The target is a redoxin domain-containing protein from a Flavobacteriales bacterium.

Target sequence: MKQCKIRTARELKCLFVVFSLVWPAFLQAQNIPSLDFNHARKYWEANNDTTYVVNFWATWCGPCVKELPLFDALADKYRNKPVKVLLVSLDMKSQVPDKLSAFLEKKKIRSEVIHLDDRDANRWIPMVDEAWTGAIPATLILQNKRGKKYFVESEIDEKKLQDALNQIYDE

Starting minibinder sequence: MSDEVVRRVLEVFETGSGIDSIAREVLRILRDSDYTEEDEDRLLYYFREFFGPSDYDRETLRDFLRDLEEYLEERR

This is the structural model for those sequences.
């Protein structure tokens, strides 16, 4: 509600007061949920027309970090298509949320991030893919309605990522 | 000497291929080496550069290393 009038020096006081009361957008850092596997898998196992591109990574994984811009670029390329890029962090609990959030800001990563915090890795790793040893980086691409899946437990380059998505995503 | 310990640890993170192997190798290097507070300070310096933010302190580094130990214990 604008109650200030422009005609007096009190307008300047109103502007300063309003400005002083505005909390900084500084507190709008990405809110990264920490989830066990049963909750995390809902982010990529929805039965809809979306193709999910899921990257498993951690801040301490050098090869993972080097390829993150590739997934951001893919997300930008498909921003108006039913393709969803999701970055699933396997960072240790001591790194989350503060260190993970600060890392993403420093690296200017814009894709959606969730944190997978499930200590029963022997159970959930094979539930993602039976051949997965738990090594990262790993890339999972799914289209659930059509039962299409691609999985690789290795570094991926732009061409390989695009080719993998093309195998799954059908315009 | 102490530069070599930190360099070896950082190289593991730069080339790592999985949580199990990274945790095992880092902890082995630190256990087998003459790891000192000076080494810890150097490792902390590089961790701030690698992981980011200014709030990465000695306690945070020690908690991270403990998390790696706990991870390996649960995988056995």
């Amino acid at each position: 509600m604008k109650q200030c009038k422009i005609r007096t020096a009190r307008e300047l006081k109103c502007l300063f007061v309003v400005f002083s009361l505005v909390w900084p957008a500084f507190l709008q850092a990405q809110n990264i949920p920490s989830l066990d596997f049963n909750h995390a898998r809902k982010y990529w196992e929805a039965n809809n027309d979306t193709t999910y591109v899921v990257n498993f990574w951690a801040t301490w994984c050098g090869p993972c970090v080097k390829e993150l811009p590739l997934f951001d670029a893919l997300a930008d390329k498909y921003r108006n298509k039913p393709v969803k890029v999701l970055l699933v962090s396997l960072d240790m609990k001591s790194q989350v949320p503060d260190k993970l959030s600060a890392f993403l800001e420093k690296k200017k990563i814009r894709s959606e991030v969730i944190h997978l915090d499930d200590r029963d890795a022997n159970r959930w790793i094979p539930m993602v893919d039976e051949a997965w040893t738990g090594a990262i980086p790993a890339t999972l691409i799914l289209q659930n309605k059509r039962g299409k899946k691609y999985f690789v437990e290795s570094e991926i380059d732009e061409k390989k990522l695009q080719d993998a998505l093309n195998q799954i995503y059908d315009e | 000497m102490s530069d070599e310990v930190v360099r070896r640890v950082l190289e593991v993170f730069e080339t790592g291929s999985g949580i199990d192997s990274i945790a095992r190798e880092v902890l082995r290097i630190l256990r087998d080496s003459d790891y000192t507070e000076e080494d810890e300070d150097r490792l902390l310096y590089y961790f701030r550069e690698f992981f980011g933010p200014s709030d990465y302190d000695r306690e945070t580094l020690r908690d991270f290393l403990r998390d790696l130990e706990e991870y390996l214990e649960e995988r056995r």

All structures and changes in binding below are computed, and none has been confirmed by measurement.

The first mutant combines p.Gly18Ala, p.Phe51His and p.Asp55Pro. In the starting binder, our baseline, Gly18 grazes target residues 134–136, Phe51 rests against target Trp60, and Asp55 forms a salt bridge with target Lys99. Does binding go up, go down or stay flat?

Prediction: Down. Ala18 meets target Gly134, His51 leaves Trp60 for target Phe103 and the Thr59 backbone, and Pro55 touches Lys99 without a charge to pair with it. Giving up aromatic packing and a salt bridge may outweigh the new contacts.

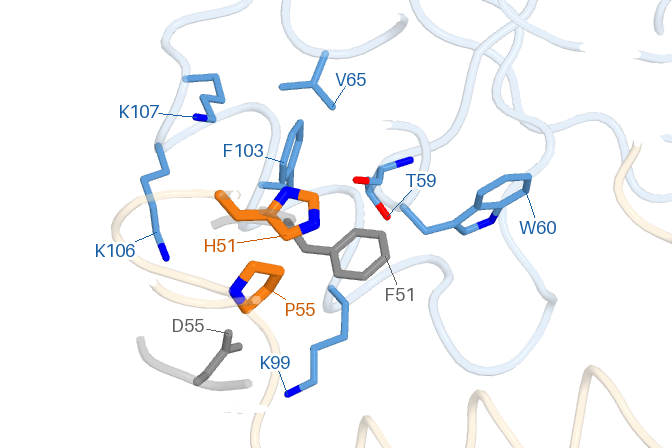
Edits p.Phe51His and p.Asp55Pro near target Thr59, Trp60, Lys99 and Phe103, with the old binder laid onto the new pose (old side chains gray, new ones orange, target residues blue). Only one of the repeated predictions is pictured each time, with dashes for its possible hydrogen bonds; some don't hold up in repeat predictions, and the text doesn't count them.

Binder Asp55 pairs with target Lys99, Asp67 engages target Met92, Lys93 and Ser94, and Glu74 pairs with target Arg119. Do p.Asp55Trp, p.Asp67Thr and p.Glu74Asp together strengthen binding?

Prediction: No, it gets much weaker, and the complex cannot be modelled reliably. Removing two negative charges and shortening a third side chain plausibly disrupts pairing with the target's basic residues.

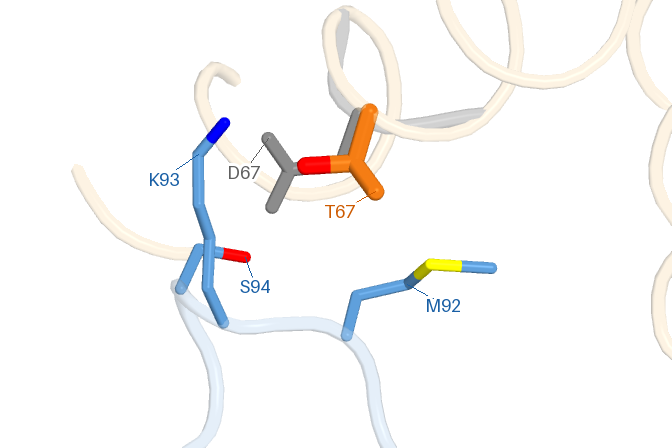
Edit p.Asp67Thr beside target Met92, Lys93 and Ser94, laid onto the earlier design's pose.

Binder Phe13 lies against target Trp60 and shares a backbone hydrogen bond with Gly62. Binder Tyr56 contacts target Gln95 and Lys99, and Tyr71 contacts target Met92. Is binding preserved, improved or reduced after p.Phe13Leu, p.Tyr56Phe and p.Tyr71Phe?

Prediction: Greatly reduced, with no dependable placement of the binder. Losing the ring beside Trp60 or Tyr56's hydrogen bond to Gln95 could be responsible, but this mutant cannot separate its edits.

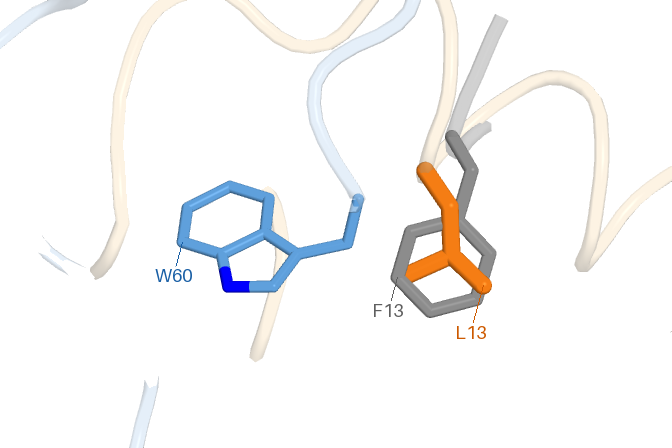
Edit p.Phe13Leu beside target Trp60, laid onto the earlier design's pose.

Glu14, in the binder's first helix, only brushes target Gly62 and Pro63. Which way does binding move with p.Glu14Asp?

Prediction: It stays about flat. Asp14 skims the same residues and target Lys66. A side chain at the rim probably contributes too little for its length to matter. The baseline is unchanged.

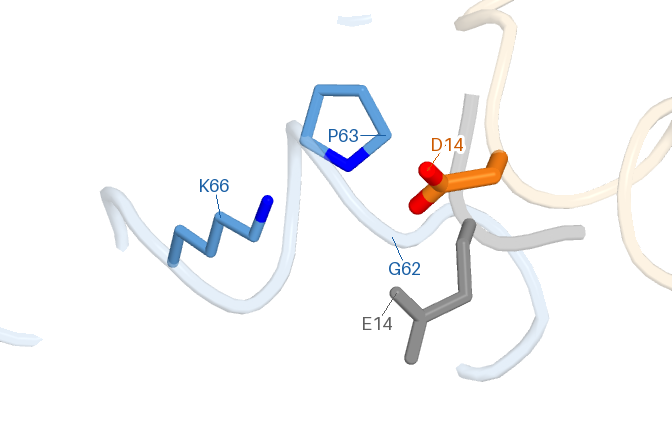
Edit p.Glu14Asp near target Gly62, Pro63 and Lys66.

Binder Ile19 sits against target Trp60 and Leu90, Gly52 lies at the fringe of target Lys106, and Tyr56 meets target Gln95 and Lys99. With p.Ile19Arg, p.Gly52Tyr and p.Tyr56Asp, would binding remain the same?

Prediction: No, it would fall sharply, and no trustworthy pose emerges. Arginine brings charge into a hydrophobic patch, a likely liability, though crowding at 52 or the missing ring at 56 may also count.

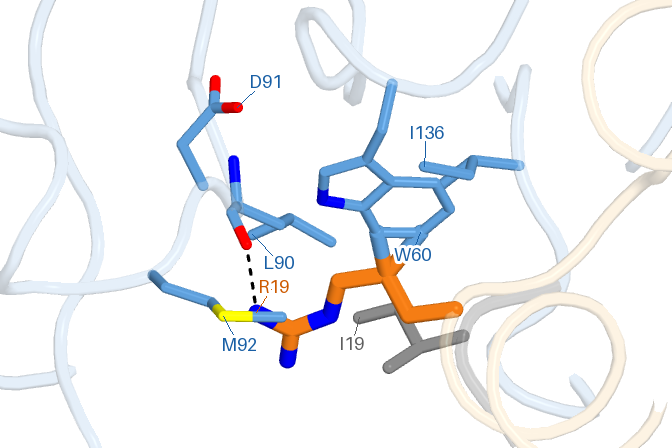
Edit p.Ile19Arg near target Trp60, Leu90, Met92 and Ile136, laid out in close-up.

Ile22, in the binder's second helix, also leans on target Trp60. Up, down or flat after p.Ile22Leu?

Prediction: Down, with the binder's position left uncertain. Leucine is equally large and similarly hydrophobic but branches farther from the backbone, so shape is the likely problem.

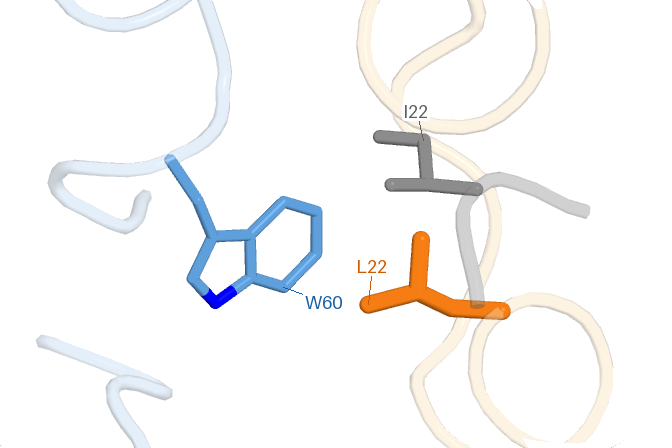
Edit p.Ile22Leu beside target Trp60.

The next mutant carries p.Glu14Gln at the rim, p.Ile22Val beside target Trp60, and p.Phe64Leu, where the binder's ring touches target Trp60, Met92 and Gln95. Does it strengthen binding?

Prediction: No, binding stays about the same, and the baseline stands. Gln14 remains peripheral, Val22 still reaches Trp60, and Leu64 keeps Met92 and Gln95 but loses Trp60. Valine branches close to the backbone, as isoleucine does, which may explain why it seems tolerated at 22.

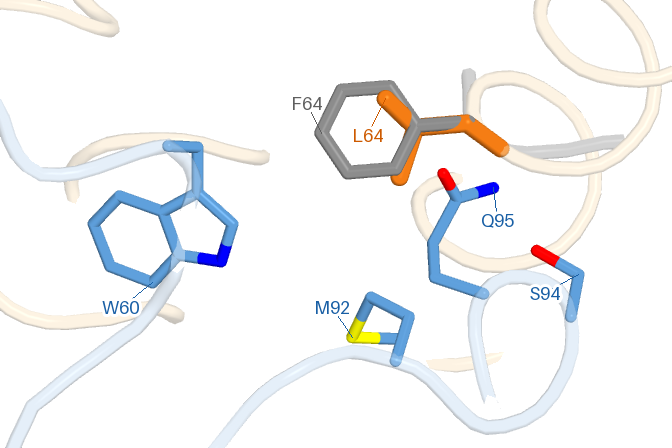
Edit p.Phe64Leu among target Trp60, Met92, Ser94 and Gln95.

Binder Phe51 and Phe64 both contact target Trp60, while Arg75 touches target Ala121 and hydrogen-bonds to Asn122. Is binding preserved, improved or reduced after p.Phe51Tyr, p.Phe64His and p.Arg75Tyr?

Prediction: Greatly reduced, without a credible model of the complex. Two edits add polar groups around Trp60, where they may shed water without finding partners. The share due to Tyr75 is unknown.

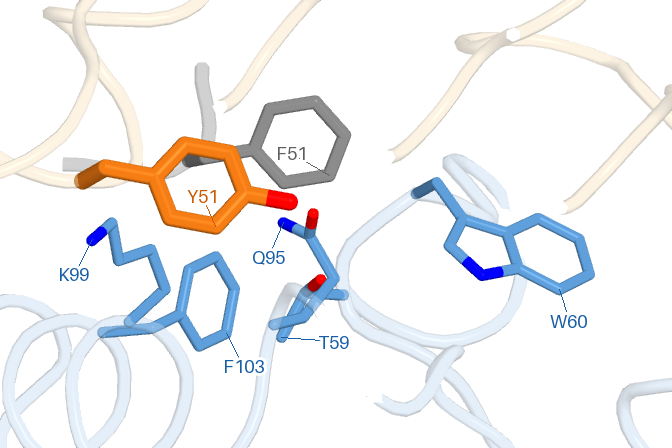
Edit p.Phe51Tyr near target Thr59, Trp60 and Phe103, laid onto the earlier design's pose.

Tyr56, in a binder loop, lies along target Gln95 and Lys99 and hydrogen-bonds to Gln95. Which way does binding move with p.Tyr56Ile alone?

Prediction: Steeply downward, with no settled pose. Isoleucine lacks tyrosine's reach, flat ring and hydroxyl. The earlier mutants with phenylalanine or aspartate here also fare poorly, so the whole side chain may matter, although both carry other edits.

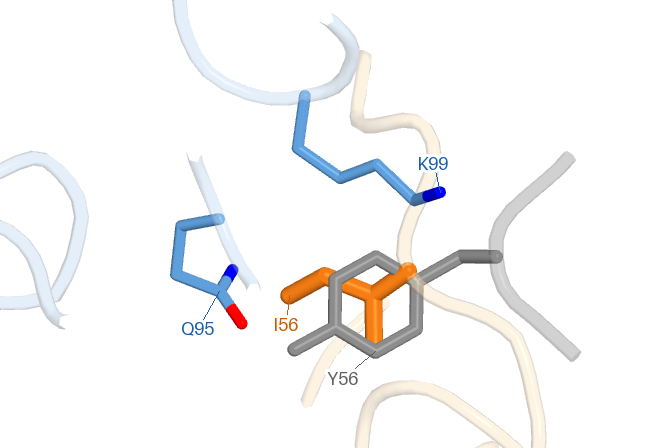
Edit p.Tyr56Ile beside target Gln95 and Lys99, laid onto the earlier design's pose.

Asp67, in the binder's fourth helix, touches target Met92, pairs with Lys93, and hydrogen-bonds to both the backbone and side chain of Ser94. If p.Asp67Thr were the only difference from the baseline, would binding remain the same?

Prediction: No, it would drop steeply, and the binder cannot be placed with confidence. Threonine's hydroxyl probably cannot replace a carboxylate that accepts hydrogen bonds at the start of a target helix. This edit alone could account for the second mutant's decline.

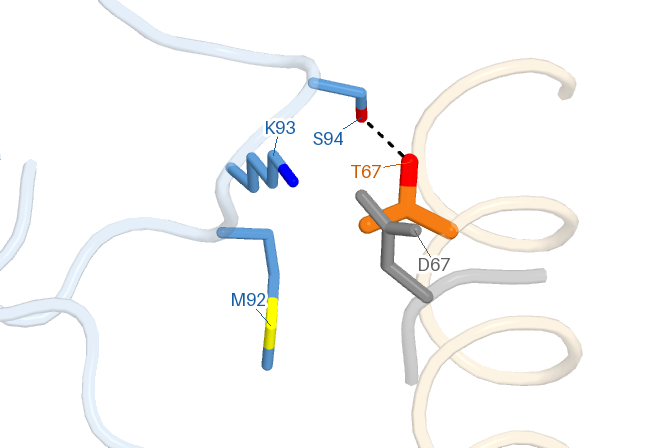
Edit p.Asp67Thr beside target Met92, Lys93 and Ser94.

Ser17, in the loop after the binder's first helix, makes only glancing contact with target Ala135 and Ile136. Up, down or flat after p.Ser17Gly?

Prediction: Up, by a large margin. Gly17 forms a backbone-to-backbone hydrogen bond with target Ile136. Having no side chain, glycine probably lets the loop come closer or adopt angles that serine disfavors. This mutant becomes the baseline.

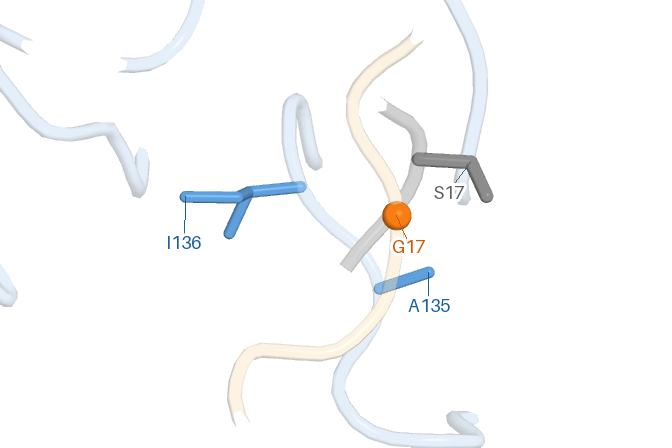
Edit p.Ser17Gly beside target Ala135 and Ile136.

Binder Thr15 grazes target Pro63, Gly18 skirts target residues 134–136, and Arg75 hydrogen-bonds to target Asn122. Do p.Thr15Gly, p.Gly18Pro and p.Arg75Met strengthen binding?

Prediction: Yes. Gly15 stays peripheral, Pro18 settles against target Ala135, and Met75 lies against target Ala121 and Asn122, with a backbone hydrogen bond to the latter. Binder Ile19 now reaches target Ile136, Glu70 replaces Glu74 in pairing with target Arg119, and Tyr56 trades target Gln95 for Lys99. A stiffer loop and extra nonpolar contact may both help, but no single edit can be credited. All three join Gly17 in the baseline.

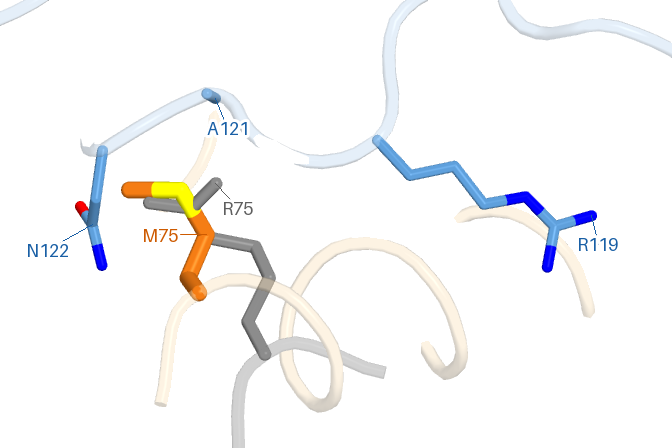
Edit p.Arg75Met near target Arg119, Ala121 and Asn122.

Binder Ile19 now touches target Trp60, Leu90 and Ile136. Binder Glu49 has a backbone hydrogen bond with target Lys106, and Phe64 contacts target Trp60, Met92, Ser94 and Gln95. Is binding preserved, improved or reduced after p.Ile19Glu, p.Glu49Ser and p.Phe64Met?

Prediction: Greatly reduced, and the pose is unreliable. As with arginine earlier, a charge at 19 is the natural suspect, though the other edits are not cleared.

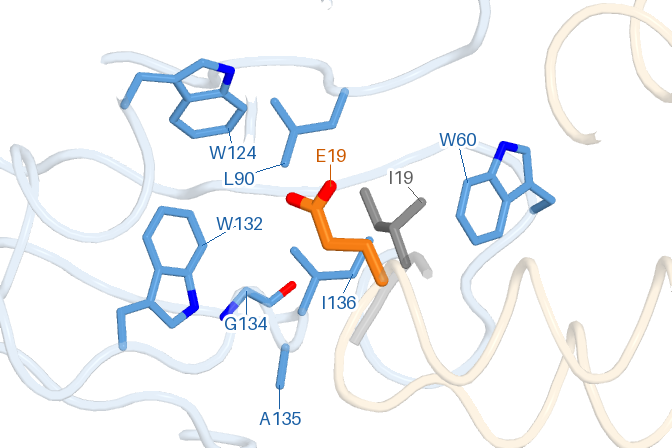
Edit p.Ile19Glu near target Trp60, Leu90 and Ile136, laid onto the earlier design's pose.

Binder Ile19 and Phe51 both adjoin target Trp60, while Tyr71 covers target Met92 and Ala121. Which way does binding move with p.Ile19Pro, p.Phe51Glu and p.Tyr71Phe?

Prediction: Far downward, with no convincing arrangement of the two chains. Proline may distort the binder's second helix and underfill the hydrophobic patch, while glutamate puts charge where a ring was.

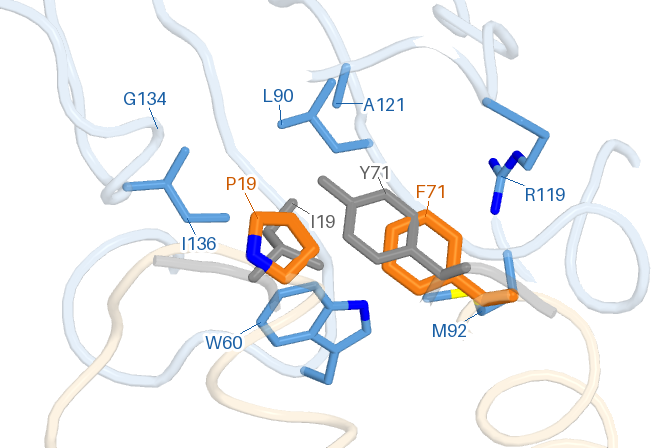
Edits p.Ile19Pro and p.Tyr71Phe near target Trp60, Leu90, Met92, Ala121 and Ile136.

Phe51, in the binder's third helix, rests on target Trp60. If p.Phe51Leu were the only difference from the baseline, would binding remain the same?

Prediction: No, it would decrease. Leu51 still touches Trp60, but binder Tyr56 loses target Lys99, and backbone hydrogen bonds to target Lys106 and Ser94 disappear, despite a restored salt bridge from binder Asp55. Every replacement tried at 51 appears in a poorer mutant, suggesting that phenylalanine's broad, nonpolar ring helps seat the binder.

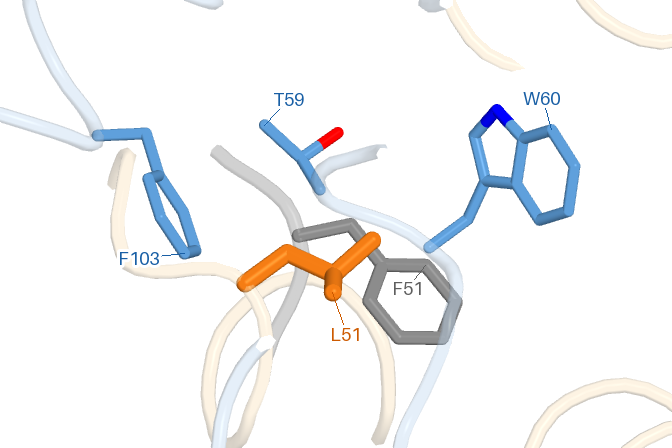
Edit p.Phe51Leu near target Thr59, Trp60 and Phe103.

Binder Pro18 contacts target Ala135, Phe50 brushes target Thr59 and Phe103, and Glu74 lies against target Arg119. Up, down or flat after p.Pro18Asn, p.Phe50Arg and p.Glu74Ser?

Prediction: Down, by a lot. Asn18 and Arg50 hydrogen-bond to the backbones of target Thr133 and Thr59, respectively, while Ser74 scarcely reaches Arg119. Binder Phe51 shifts off Trp60 toward target Thr59, Lys99 and Phe103, and backbone bonds from binder Arg48 and Gly52 to target Lys106 vanish. The new hydrogen bonds apparently do not repay this rearrangement.

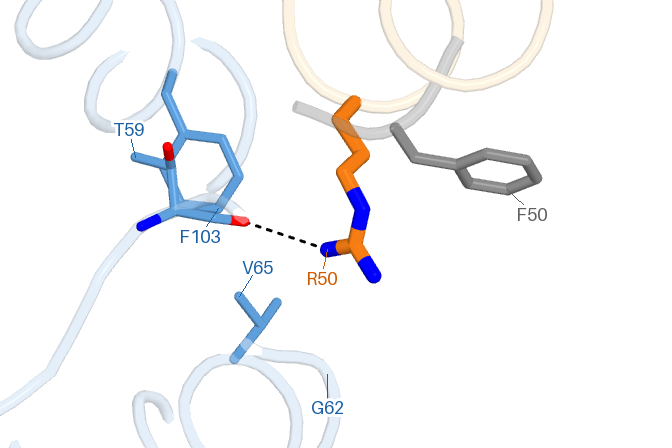
Edit p.Phe50Arg near target Thr59, Gly62, Val65 and Phe103.

Binder Ile19 nestles among target Trp60, Leu90 and Ile136. Does p.Ile19Leu strengthen binding?

Prediction: No, it gets much weaker. Leu19 keeps Trp60 and Leu90 but loses Ile136, and some polar contacts reshuffle elsewhere. These changes hardly explain so large a drop. Together with the other replacements at 19, the result suggests a need for isoleucine's particular shape as well as its hydrophobicity.

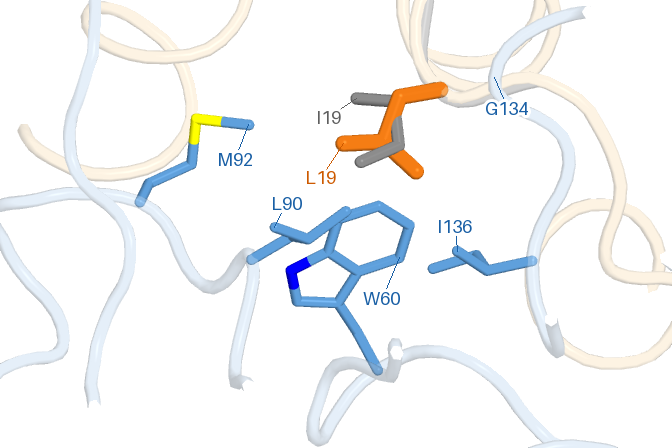
Edit p.Ile19Leu among target Trp60, Leu90, Met92, Gly134 and Ile136.

Binder Tyr71 lies over target Met92 and Ala121. Is binding preserved, improved or reduced after p.Tyr71Phe alone?

Prediction: Roughly preserved. Phe71 keeps both contacts, and binder Ile19 gains a backbone hydrogen bond with target Gly134. The hydroxyl seems dispensable, which points to the other edits in the earlier mutants containing Phe71. The baseline keeps tyrosine.

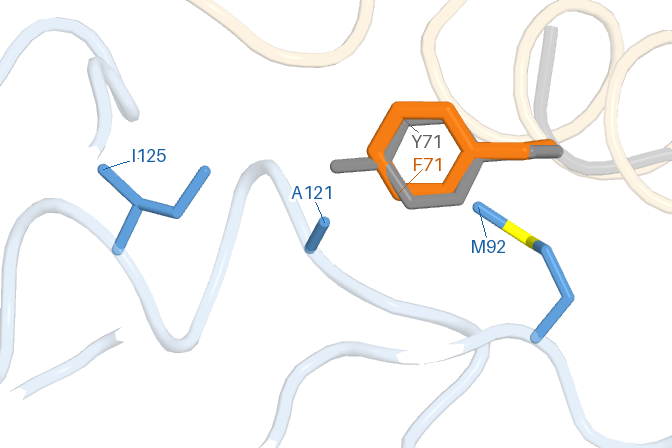
Edit p.Tyr71Phe near target Met92, Ala121 and Ile125.

The best design overall carries p.Thr15Gly, p.Ser17Gly, p.Gly18Pro and p.Arg75Met. Its interface is modelled with confidence, and it is predicted to bind far better than the starting design.

Final sequence: MSDEVVRRVLEVFEGGGPIDSIAREVLRILRDSDYTEEDEDRLLYYFREFFGPSDYDRETLRDFLRDLEEYLEEMR

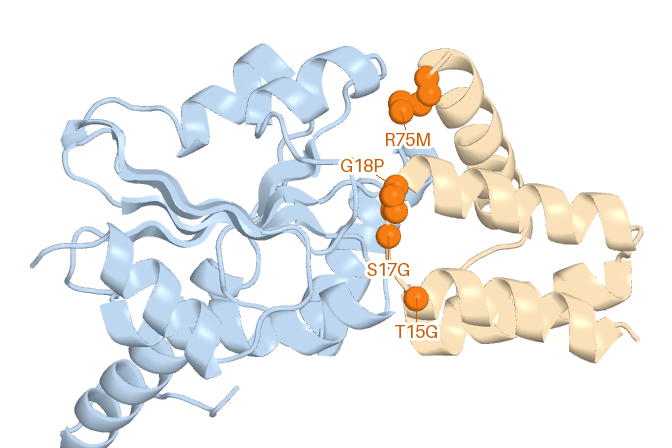
The whole final complex, with the target pale blue, the binder pale orange and side chains that differ from the start as orange spheres.

For this target, the predictions favor a closely fitted nonpolar surround for its Trp60, supplied by binder Phe13, Ile19, Ile22, Phe51 and Phe64. Isoleucine is preferred at 19 and phenylalanine at 51, while valine at 22 and leucine at 64 appear tolerated in combination. Target Met92 is covered by binder Phe64, Leu68 and an aromatic ring at 71, with or without a hydroxyl.

They also favor glycine at binder position 17, whose backbone bonds to target Ile136, along with Gly15, Pro18 and Met75 as a set. Binder Asp67 is worth keeping for its hydrogen bonds to target Ser94, as is Tyr56 beside target Lys99, whereas position 14 accepts conservative changes. They disfavor charged or polar groups in the nonpolar ring around Trp60, threonine at 67 and isoleucine at 56. Even leucine, seemingly a mild substitute, is predicted to weaken binding at 19, 22 and 51.